# Fitting a helical minibinder to a TetR family regulator

A binder for this site has to cover exposed nonpolar side chains on neighboring helices while accommodating the charges around them, which come from an acidic loop and from scattered arginines and glutamates. The target is a TetR family transcriptional regulator from Actinomycetes, and the binder is a 71-residue minibinder.

Target sequence: MPRPRKFLESDVVSSASEVFAVHGLAAATLDDLVRATGLGKQSLYNAFGGKRELFFRALSEDREEATRAVSEALGHDDASPLERIRGHLLTMAIEFSSSDRRVSLTTRALVESTGEEDPLSTATKTGIEQLAGVYAQCLEHARENREIPEDANVQSLAVYFVAVTRGMELLGRAGVGRGVLTAVALDALRVLHGRRMDETTPPGDAGQPGLRGPKQT

Starting binder sequence: SREVFERIISVGRQIVEVAERGSGPEERAERDRLTKEFNELLIFYLLNFAPEDTEEQAEAILQAIRDRRAH

Predicted starting complex, target first:
């Protein structure tokens, strides 16, 4: 039975995304893409318009998948919003320290962006905003549940978690170990609890012993 | 480290079992408690034993997390 053309394009784009994540736009060759997708050079051109156009399609789909994955991790109601964020960051510490230490196409595009008004920088900014939106939604629920301060700047915190998780990915690629990435995640989580009021938290009350060190088993 | 790892996997299975029984208030409260326990055990494991773990152990933990999200 023939499949819709849109379904077949999605498979090709997914394979191309892996090539671009490894090599980047400039270093990826048409031969690399032919091998990964199973399509000849003319077929790739006819379907997508060229290497550059295929790259941006792959980036868009990778960005949407990254956003969906975070939304799924944070969107279930089987634990409190704050506990879902904690679990999500711990999962990322494991994933980003796995032996295959690849950087997503989304994160590679962030590294390669210049901040100018070019298509790559524009697409990267859109991806940052999409990811931040998913974190903001969960953080808003945490604020409503009084798990974080009522006056927390949810939008700023959301962008902070994008920075932390992309940083964890890059550190993992560089070989930073699982224990250190876990410590990074825990430090980031303390930002949610540790909003300083200059005169409202006595030093003795600042401690949360159960969250500060490893527990013995 | 194997004892802590096995406890993590066991708690993960319990979360799935509770989810399969239902989604009423009692089940949601129990899943919340178990998820907190899972995350606390995972923090302890990752800080103390992660340099010693295998790729198989890491993948099993990730699979346990994915199994919870299927519900």
């Amino acid at each position: 039975m023939p499949r819709p053309r849109k379904f077949l394009e999605s498979d090709v784009v997914s394979s191309a995304s892996e090539v671009f994540a490894v090599h980047g736009l400039a270093a990826a060759t048409l031969d690399d893409l032919v091998r990964a997708t199973g399509l000849g050079k003319q077929s790739l051109y006819n379907a997508f318009g060229g290497k550059r156009e295929l790259f941006f399609r792959a980036l868009s789909e990778d960005r949407e998948e990254a956003t969906r994955a975070v939304s799924e991790a944070l969107g279930h109601d089987d634990a409190s919003p704050l506990e879902r964020i904690r679990g999500h960051l711990l999962t990322m510490a494991i994933e980003f320290s796995s032996s295959d230490r690849r950087v997503s196409l989304t994160t590679r595009a962030l590294v390669e962006s210049t901040g100018e008004e070019d298509p790559l920088s524009t697409a990267t900014k859109t991806g940052i905003e999409q990811l931040a939106g998913v974190y903001a939604q969960c953080l808003e629920h945490a604020r409503e549940n009084r798990e974080i301060p009522e006056d927390a700047n949810v939008q700023s915190l959301a962008v902070y978690f994008v920075a932390v998780t992309r940083g964890m990915e890059l550190l993992g690629r560089a070989g930073v170990g699982r224990g250190v990435l876990t410590a990074v995640a825990l430090d980031a989580l303390r930002v949610l609890h540790g909003r300083r009021m200059d005169e409202t938290t006595p030093p003795g009350d600042a401690g949360q012993p159960g969250l500060r060190g490893p527990k013995q088993t | 480290s194997r004892e802590v790892f096995e406890r993590i996997i066991s708690v993960g299975r319990q979360i799935v079992e509770v989810a399969e029984r239902g989604s009423g208030p009692e089940e949601r409260a129990e899943r919340d408690r178990l998820t907190k326990e899972f995350n606390e055990l995972l923090i302890f494991y990752l800080l103390n034993f992660a340099p010693e773990d295998t790729e198989e152990q890491a993948e099993a933990i990730l699979q346990a997390i994915r199994d919870r999200r299927a519900h």

All structures and outcomes here are computed rather than measured, with each edit judged by how a structure prediction model rates the interface.

The binder's second helix runs from the target's Asp77–Ala79 loop across Leu90, Ile94 and Leu186 to Arg178. Its third helix returns alongside, toward target His76. Each round edits the parent sequence, meaning the best design so far, and an edit is carried forward only if it improves on that parent. Edited positions always belong to the binder.

## The connecting loop and the central helical face

In round 1, p.Asp53Ile replaces a loop aspartate that forms a salt bridge with target Arg178. Predicted affinity decreases sharply. The variant has no reliable placement on the target, plausibly because isoleucine cannot pair with the arginine's positive charge.

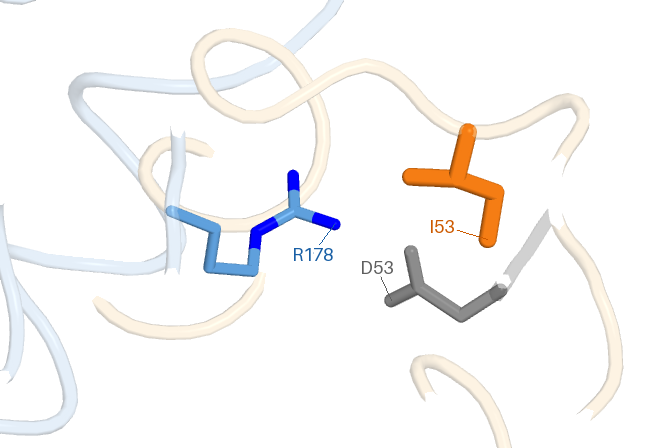
The p.Asp53Ile variant is overlaid on the parent pose near target Arg178, with the old side chain gray, the new one orange and the target blue. Only one of the repeated predictions is pictured each time, with dashes for its possible hydrogen bonds; the text follows the consensus of the predictions, so the two can differ.

Round 2, p.Ile43Ala, shortens a side chain in helix 2 that rests against target Leu90 and Leu186. The variant scores far below the parent sequence. Its binding mode is uncertain. Alanine offers less nonpolar surface, and this particular parent may be unable to spare that contact.

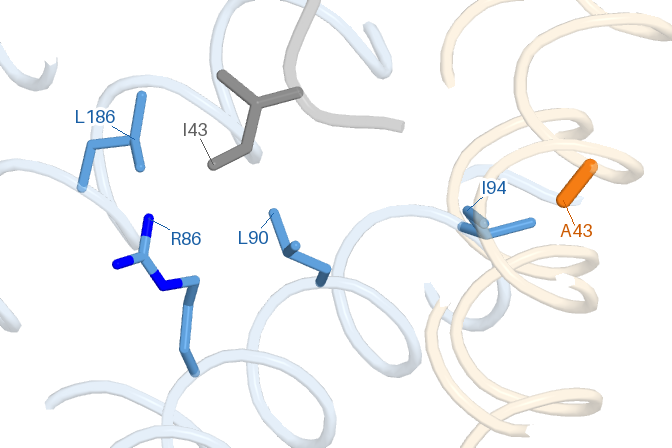
The p.Ile43Ala variant is overlaid on the parent pose beside target Arg86, Leu90, Ile94 and Leu186.

Round 3 moves to helix 3, where p.Ile65Thr alters the residue lying against target Thr91. Computed binding goes down steeply, and no dependable complex emerges. Threonine keeps the branched shape but is smaller and more polar, so it probably covers the target's surface less well.

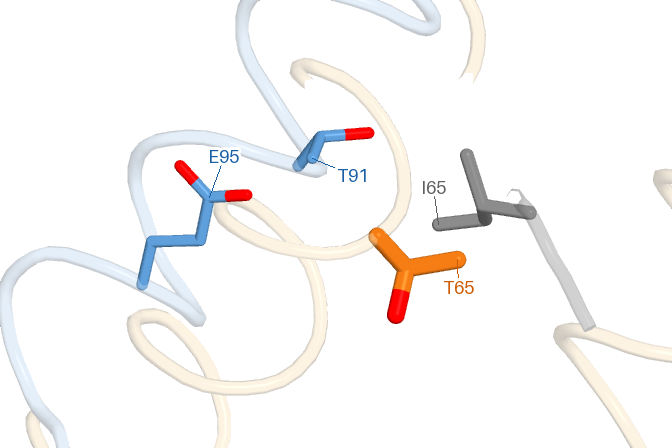
Target Thr91 and Glu95 are shown with p.Ile65Thr, superposed on the parent pose.

With p.Ile43Asn, round 4 puts an amide in place of the isoleucine contacting target Leu90 and Leu186. This design underperforms badly in silico and cannot be positioned with confidence. A likely cost is removing water from an amide beside leucine side chains that offer it no hydrogen bonds.

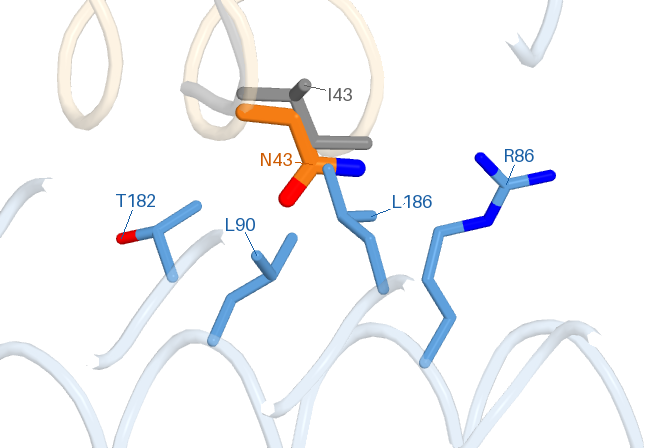
The p.Ile43Asn variant is superposed on the parent pose near target Arg86, Leu90, Thr182 and Leu186.

Round 5 tests p.Phe44Glu, at a helix 2 position with no persistent target contact. The result is far inferior by the score, with no well-defined binding mode. Interface contacts do not explain this, although the phenylalanine may support the binder's own fold in a way that a charged residue cannot.

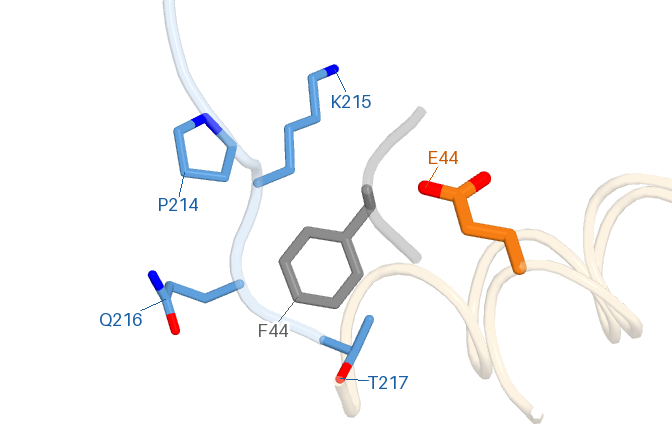
Overlaid on the parent pose, p.Phe44Glu appears with target Pro214, Lys215, Gln216 and Thr217.

## The acidic edge beside helix 2

In round 6, p.Asn39Glu changes a residue that hydrogen-bonds to target Glu83 and touches Arg86 and Leu90. There is a large decrease in predicted affinity. The binder's placement becomes uncertain, perhaps because a neutral hydrogen-bond donor has become a carboxylate that repels Glu83.

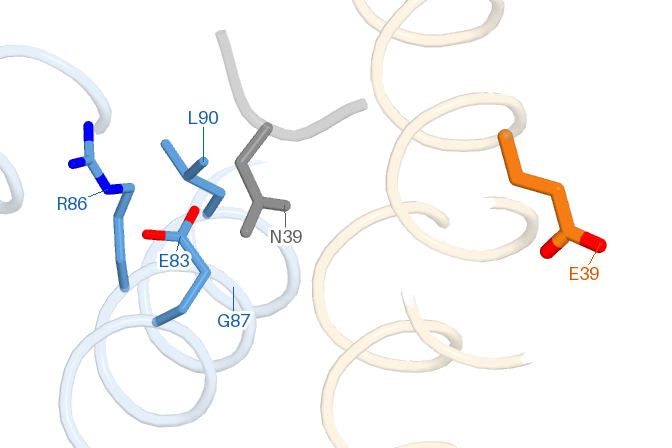
The p.Asn39Glu variant is laid over the parent pose beside target Glu83, Arg86, Gly87 and Leu90.

Round 7, p.Asp32Lys, reverses the charge of a residue that contacts target Ala79 and hydrogen-bonds to the backbone of Ser80. Predicted affinity increases, and the edit enters the parent sequence. Lys32 keeps the Ala79 contact without the hydrogen bond, while binder Ile43 gains a contact with target Arg86. A positive charge probably suits the neighborhood of target Asp77 and Asp78 better than a negative one, although the lysine forms no salt bridge in the model.

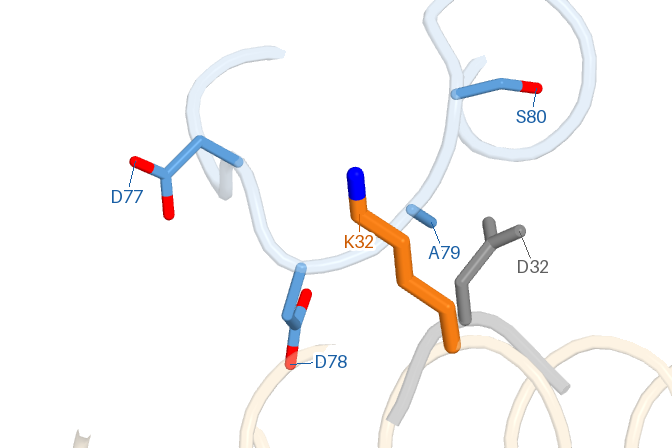
The p.Asp32Lys edit is shown beside target Asp77, Asp78, Ala79 and Ser80.

## Around target Ile94 and Arg178

Round 8 applies p.Asp53Trp to the Lys32 parent, replacing the salt-bridge partner of target Arg178. The variant scores well below that parent, a large loss. Trp53 lies against target Ile94 and Arg178, but this packing apparently cannot substitute for the charge pair, in keeping with the isoleucine result.

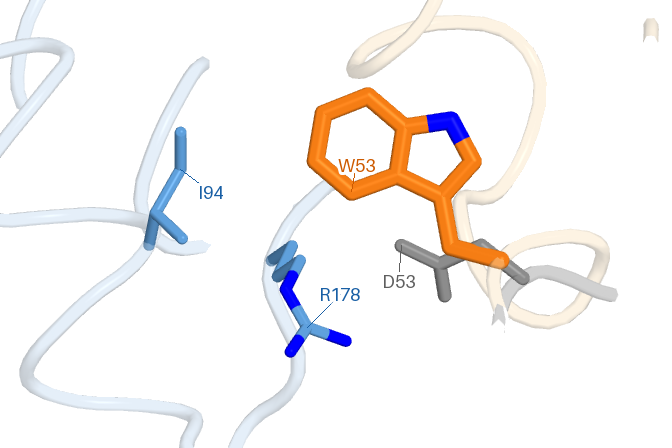
Target Ile94 and Arg178 are drawn with p.Asp53Trp, with the parent binder overlaid on the new pose.

In round 9, p.Ala58Leu enlarges a helix 3 residue that only grazes target Ile94 and Arg178. Computed binding goes down by a wide margin, and the model finds no convincing arrangement of the two proteins. The space may be too tight for leucine, since a light contact need not mean there is room to fill.

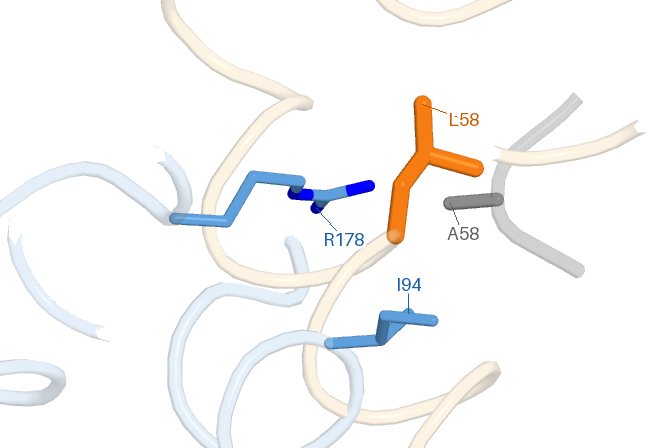
The p.Ala58Leu variant is placed on the parent pose near target Ile94 and Arg178.

Round 10 introduces p.Leu62Pro where helix 3 meets target Ile94 and Glu95. The design greatly underperforms its parent in silico, leaving no trustworthy contacts to inspect. Proline lacks the backbone hydrogen needed within a helix, so it likely distorts helix 3 as well as removing the leucine's packing.

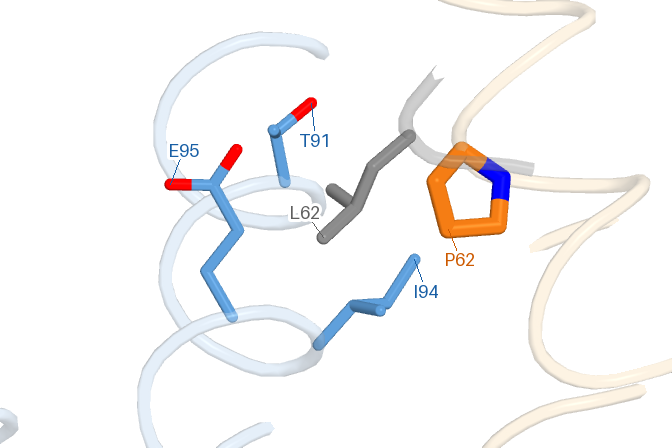
The p.Leu62Pro edit is shown with target Thr91, Ile94 and Glu95.

## Helix 3 at target His76

Round 11, p.Arg69His, replaces an arginine that lies against target Ala73 and His76 and makes a backbone hydrogen bond to the latter. Predicted affinity decreases greatly. His69 has no lasting target contact, and the binder shifts, separating its Lys36 from target Glu83 and its Ile43 from target Arg86. The long arginine side chain may help set the orientation of the whole binder.

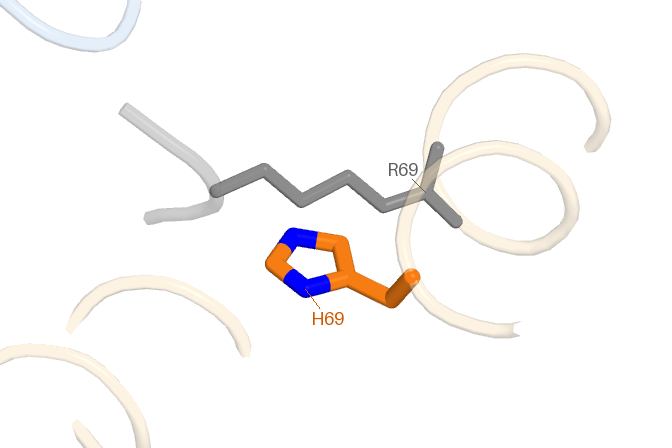
The p.Arg69His edit is shown with the parent binder overlaid on the new pose and no target residue near enough to draw.

In round 12, p.Arg69Ser exchanges the same arginine, with its contacts to target Ala73 and His76, for a small polar residue. This variant is much inferior by the score, and its position on the target is unresolved. Serine, like histidine, presumably lacks the reach to maintain the packing.

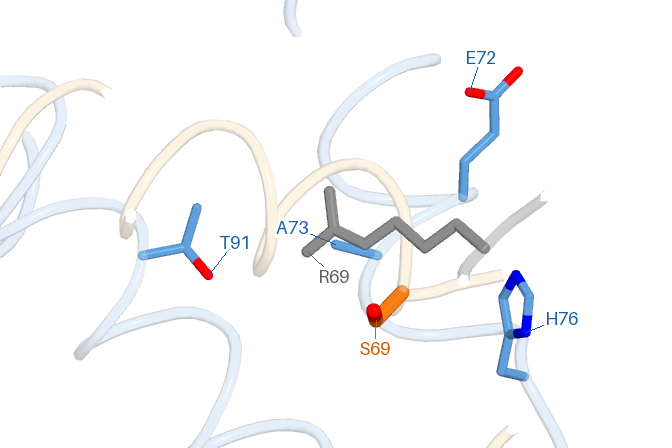
Superposed on the parent pose, p.Arg69Ser appears with target Glu72, Ala73, His76 and Thr91.

## Helix 2 over target Leu90 and its neighbors

Round 13 tests p.Leu46Arg, at a leucine nestled among target Ile94, Arg178 and Thr182. Computed binding goes down sharply, with no reliable docking geometry. The edit would bring a charge into a largely nonpolar contact and close to another arginine, and both are likely to be costly.

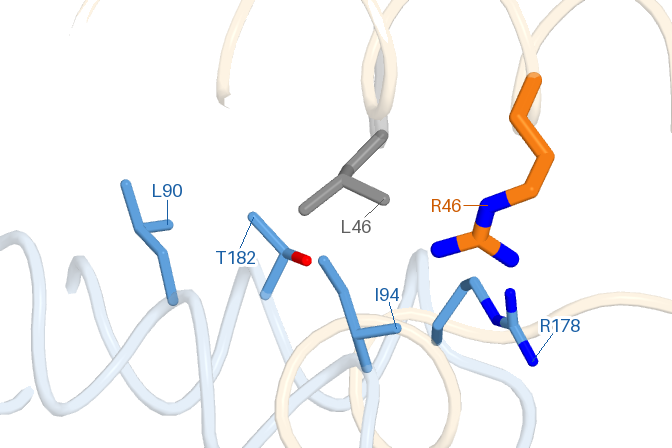
The p.Leu46Arg variant is overlaid on the parent pose among target Leu90, Ile94, Arg178 and Thr182.

Round 14, p.Leu46Val, puts a shorter hydrocarbon at the same contact with target Ile94, Arg178 and Thr182. It scores far below the parent sequence, and the complex is again poorly defined. Nonpolar character alone seems insufficient, as valine reaches less far than leucine and is less favorable in a helix.

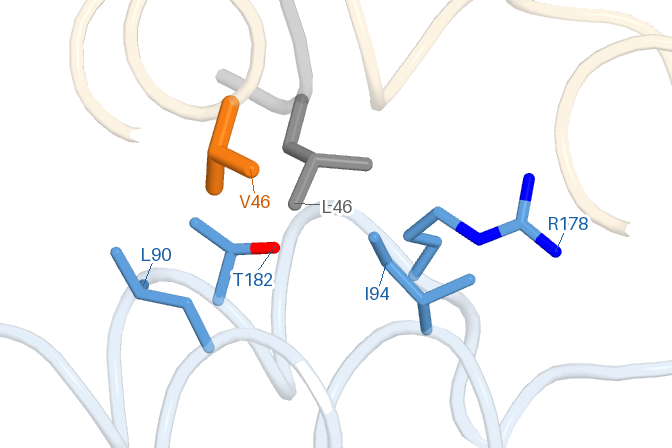
Target Leu90, Ile94, Arg178 and Thr182 are drawn with p.Leu46Val.

In round 15, p.Asn39Tyr replaces the asparagine that, in this parent, hydrogen-bonds to target Glu83 and touches Leu90. The variant underperforms in silico. Tyr39 contacts target Arg86, Gly87 and Leu90 but makes no hydrogen bond to Glu83. Binder Leu62 gains contact with target Thr91, whereas binder Lys32, Lys36 and Leu42 lose target Ala79, Glu83 and Leu90, respectively. Taken with the glutamate result, this suggests that a compact donor for Glu83 suits the position, and that the ring displaces neighboring contacts.

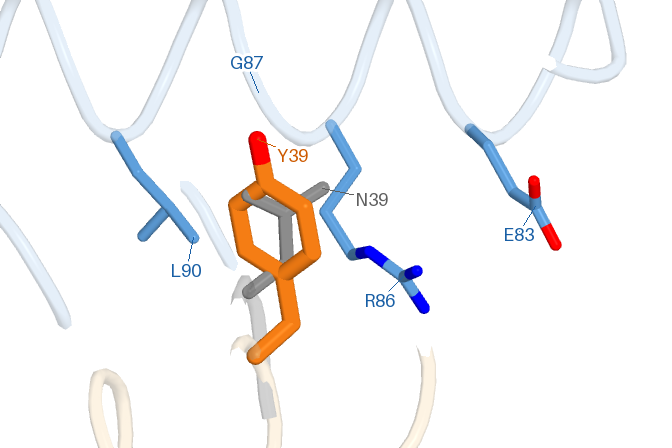
The p.Asn39Tyr edit is shown against target Glu83, Arg86, Gly87 and Leu90.

Round 16, p.Ile43Trp, enlarges the residue now touching target Arg86, Leu90 and Leu186. Predicted affinity decreases steeply. Trp43 retains those partners and reaches target Leu189, and binder Thr35 picks up target Asp78. However, binder Lys32, Lys36 and Asn39 lose their packing against target Ala79, Glu83 and Leu90, respectively. The indole appears to gain local contact at the expense of how the rest of helix 2 sits.

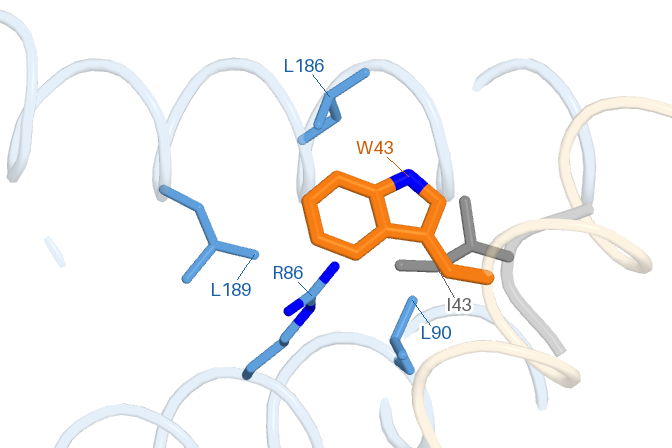
The p.Ile43Trp edit is drawn with target Arg86, Leu90, Leu186 and Leu189.

With p.Glu40Asp, round 17 removes one methylene from a glutamate that only brushes target Arg86. Computed binding goes up, and Asp40 joins Lys32 in the parent sequence. The aspartate forms a salt bridge with Arg86. Because the charge is unchanged, the gain probably comes from better placement of the carboxylate on a shorter, less flexible side chain.

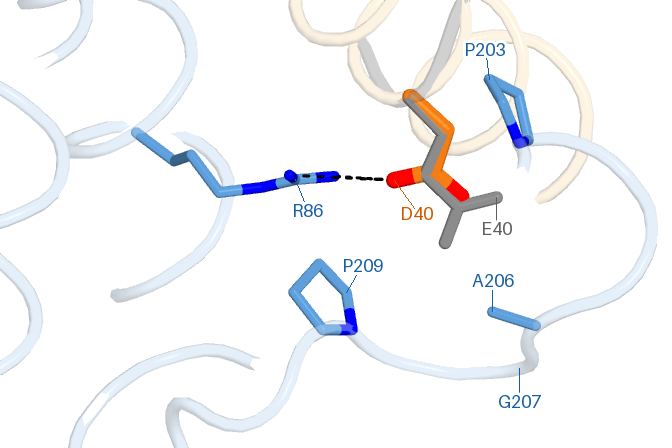
The p.Glu40Asp edit appears with target Arg86, Pro203, Ala206, Gly207 and Pro209, with the parent binder overlaid on the new pose.

Round 18 applies p.Ile43Ala to the parent carrying Lys32 and Asp40, in which the isoleucine contacts target Leu90 and Leu186. The variant outperforms this parent in silico and is retained. Ala43 touches only Leu90, and the reduced contact does not itself explain the gain. The same edit is strongly disfavored in round 2, so its effect depends on the changes at positions 32 and 40, whose separate roles in the reversal are untested. One possibility is that better charge matching holds helix 2 in place, allowing a small, helix-favoring residue to settle against the target.

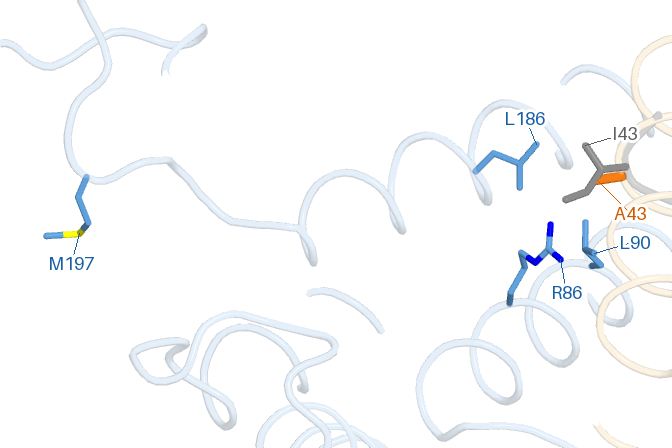
The p.Ile43Ala edit is shown with target Arg86, Leu90, Leu186 and Met197.

## The interface as a whole

The highest-ranked design carries p.Asp32Lys + p.Glu40Asp + p.Ile43Ala and scores far above the starting sequence, with a confidently predicted interface.

Final binder sequence: SREVFERIISVGRQIVEVAERGSGPEERAERKRLTKEFNDLLAFYLLNFAPEDTEEQAEAILQAIRDRRAH

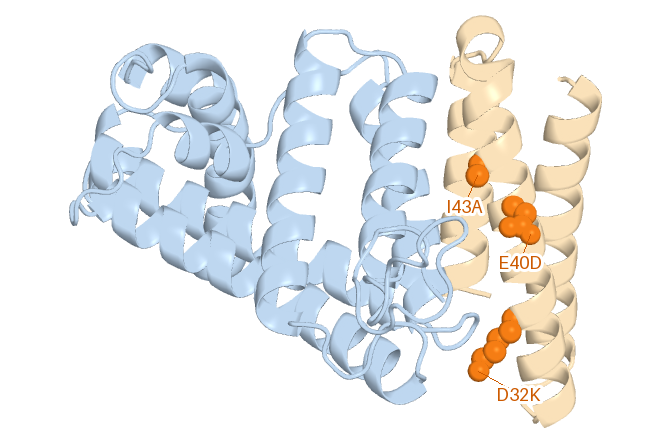
The final complex is shown with the target pale blue, the binder pale orange and the side chains that differ from the start as orange spheres.

The predictions favor a closely fitted nonpolar center. Binder Leu46 meets target Ile94, Arg178 and Thr182, binder Leu62 covers target Ile94 and Glu95, and binder Ile65 rests on target Thr91. Binder Leu42 and Leu47 extend this surface, although no edit tests them. Alanine is preferred to leucine at binder position 58, and to isoleucine at position 43 when Lys32 and Asp40 are present.

Around that center, the predictions favor matched polar groups: lysine at binder position 32 near the target's acidic loop, asparagine at 39 to hydrogen-bond with target Glu83, and aspartates at 40 and 53 to pair with target Arg86 and Arg178. At position 69 they favor the long arginine side chain against target Ala73 and His76.

The predictions disfavor bulky replacements at binder positions 39, 43 and 58, polar or charged ones at 43, 46 and 65, and shorter ones at 46 and 69. They also argue against an acid facing target Glu83, a nonpolar residue in place of binder Asp53, and edits that may disturb the binder's fold, such as proline within helix 3 or glutamate in place of Phe44.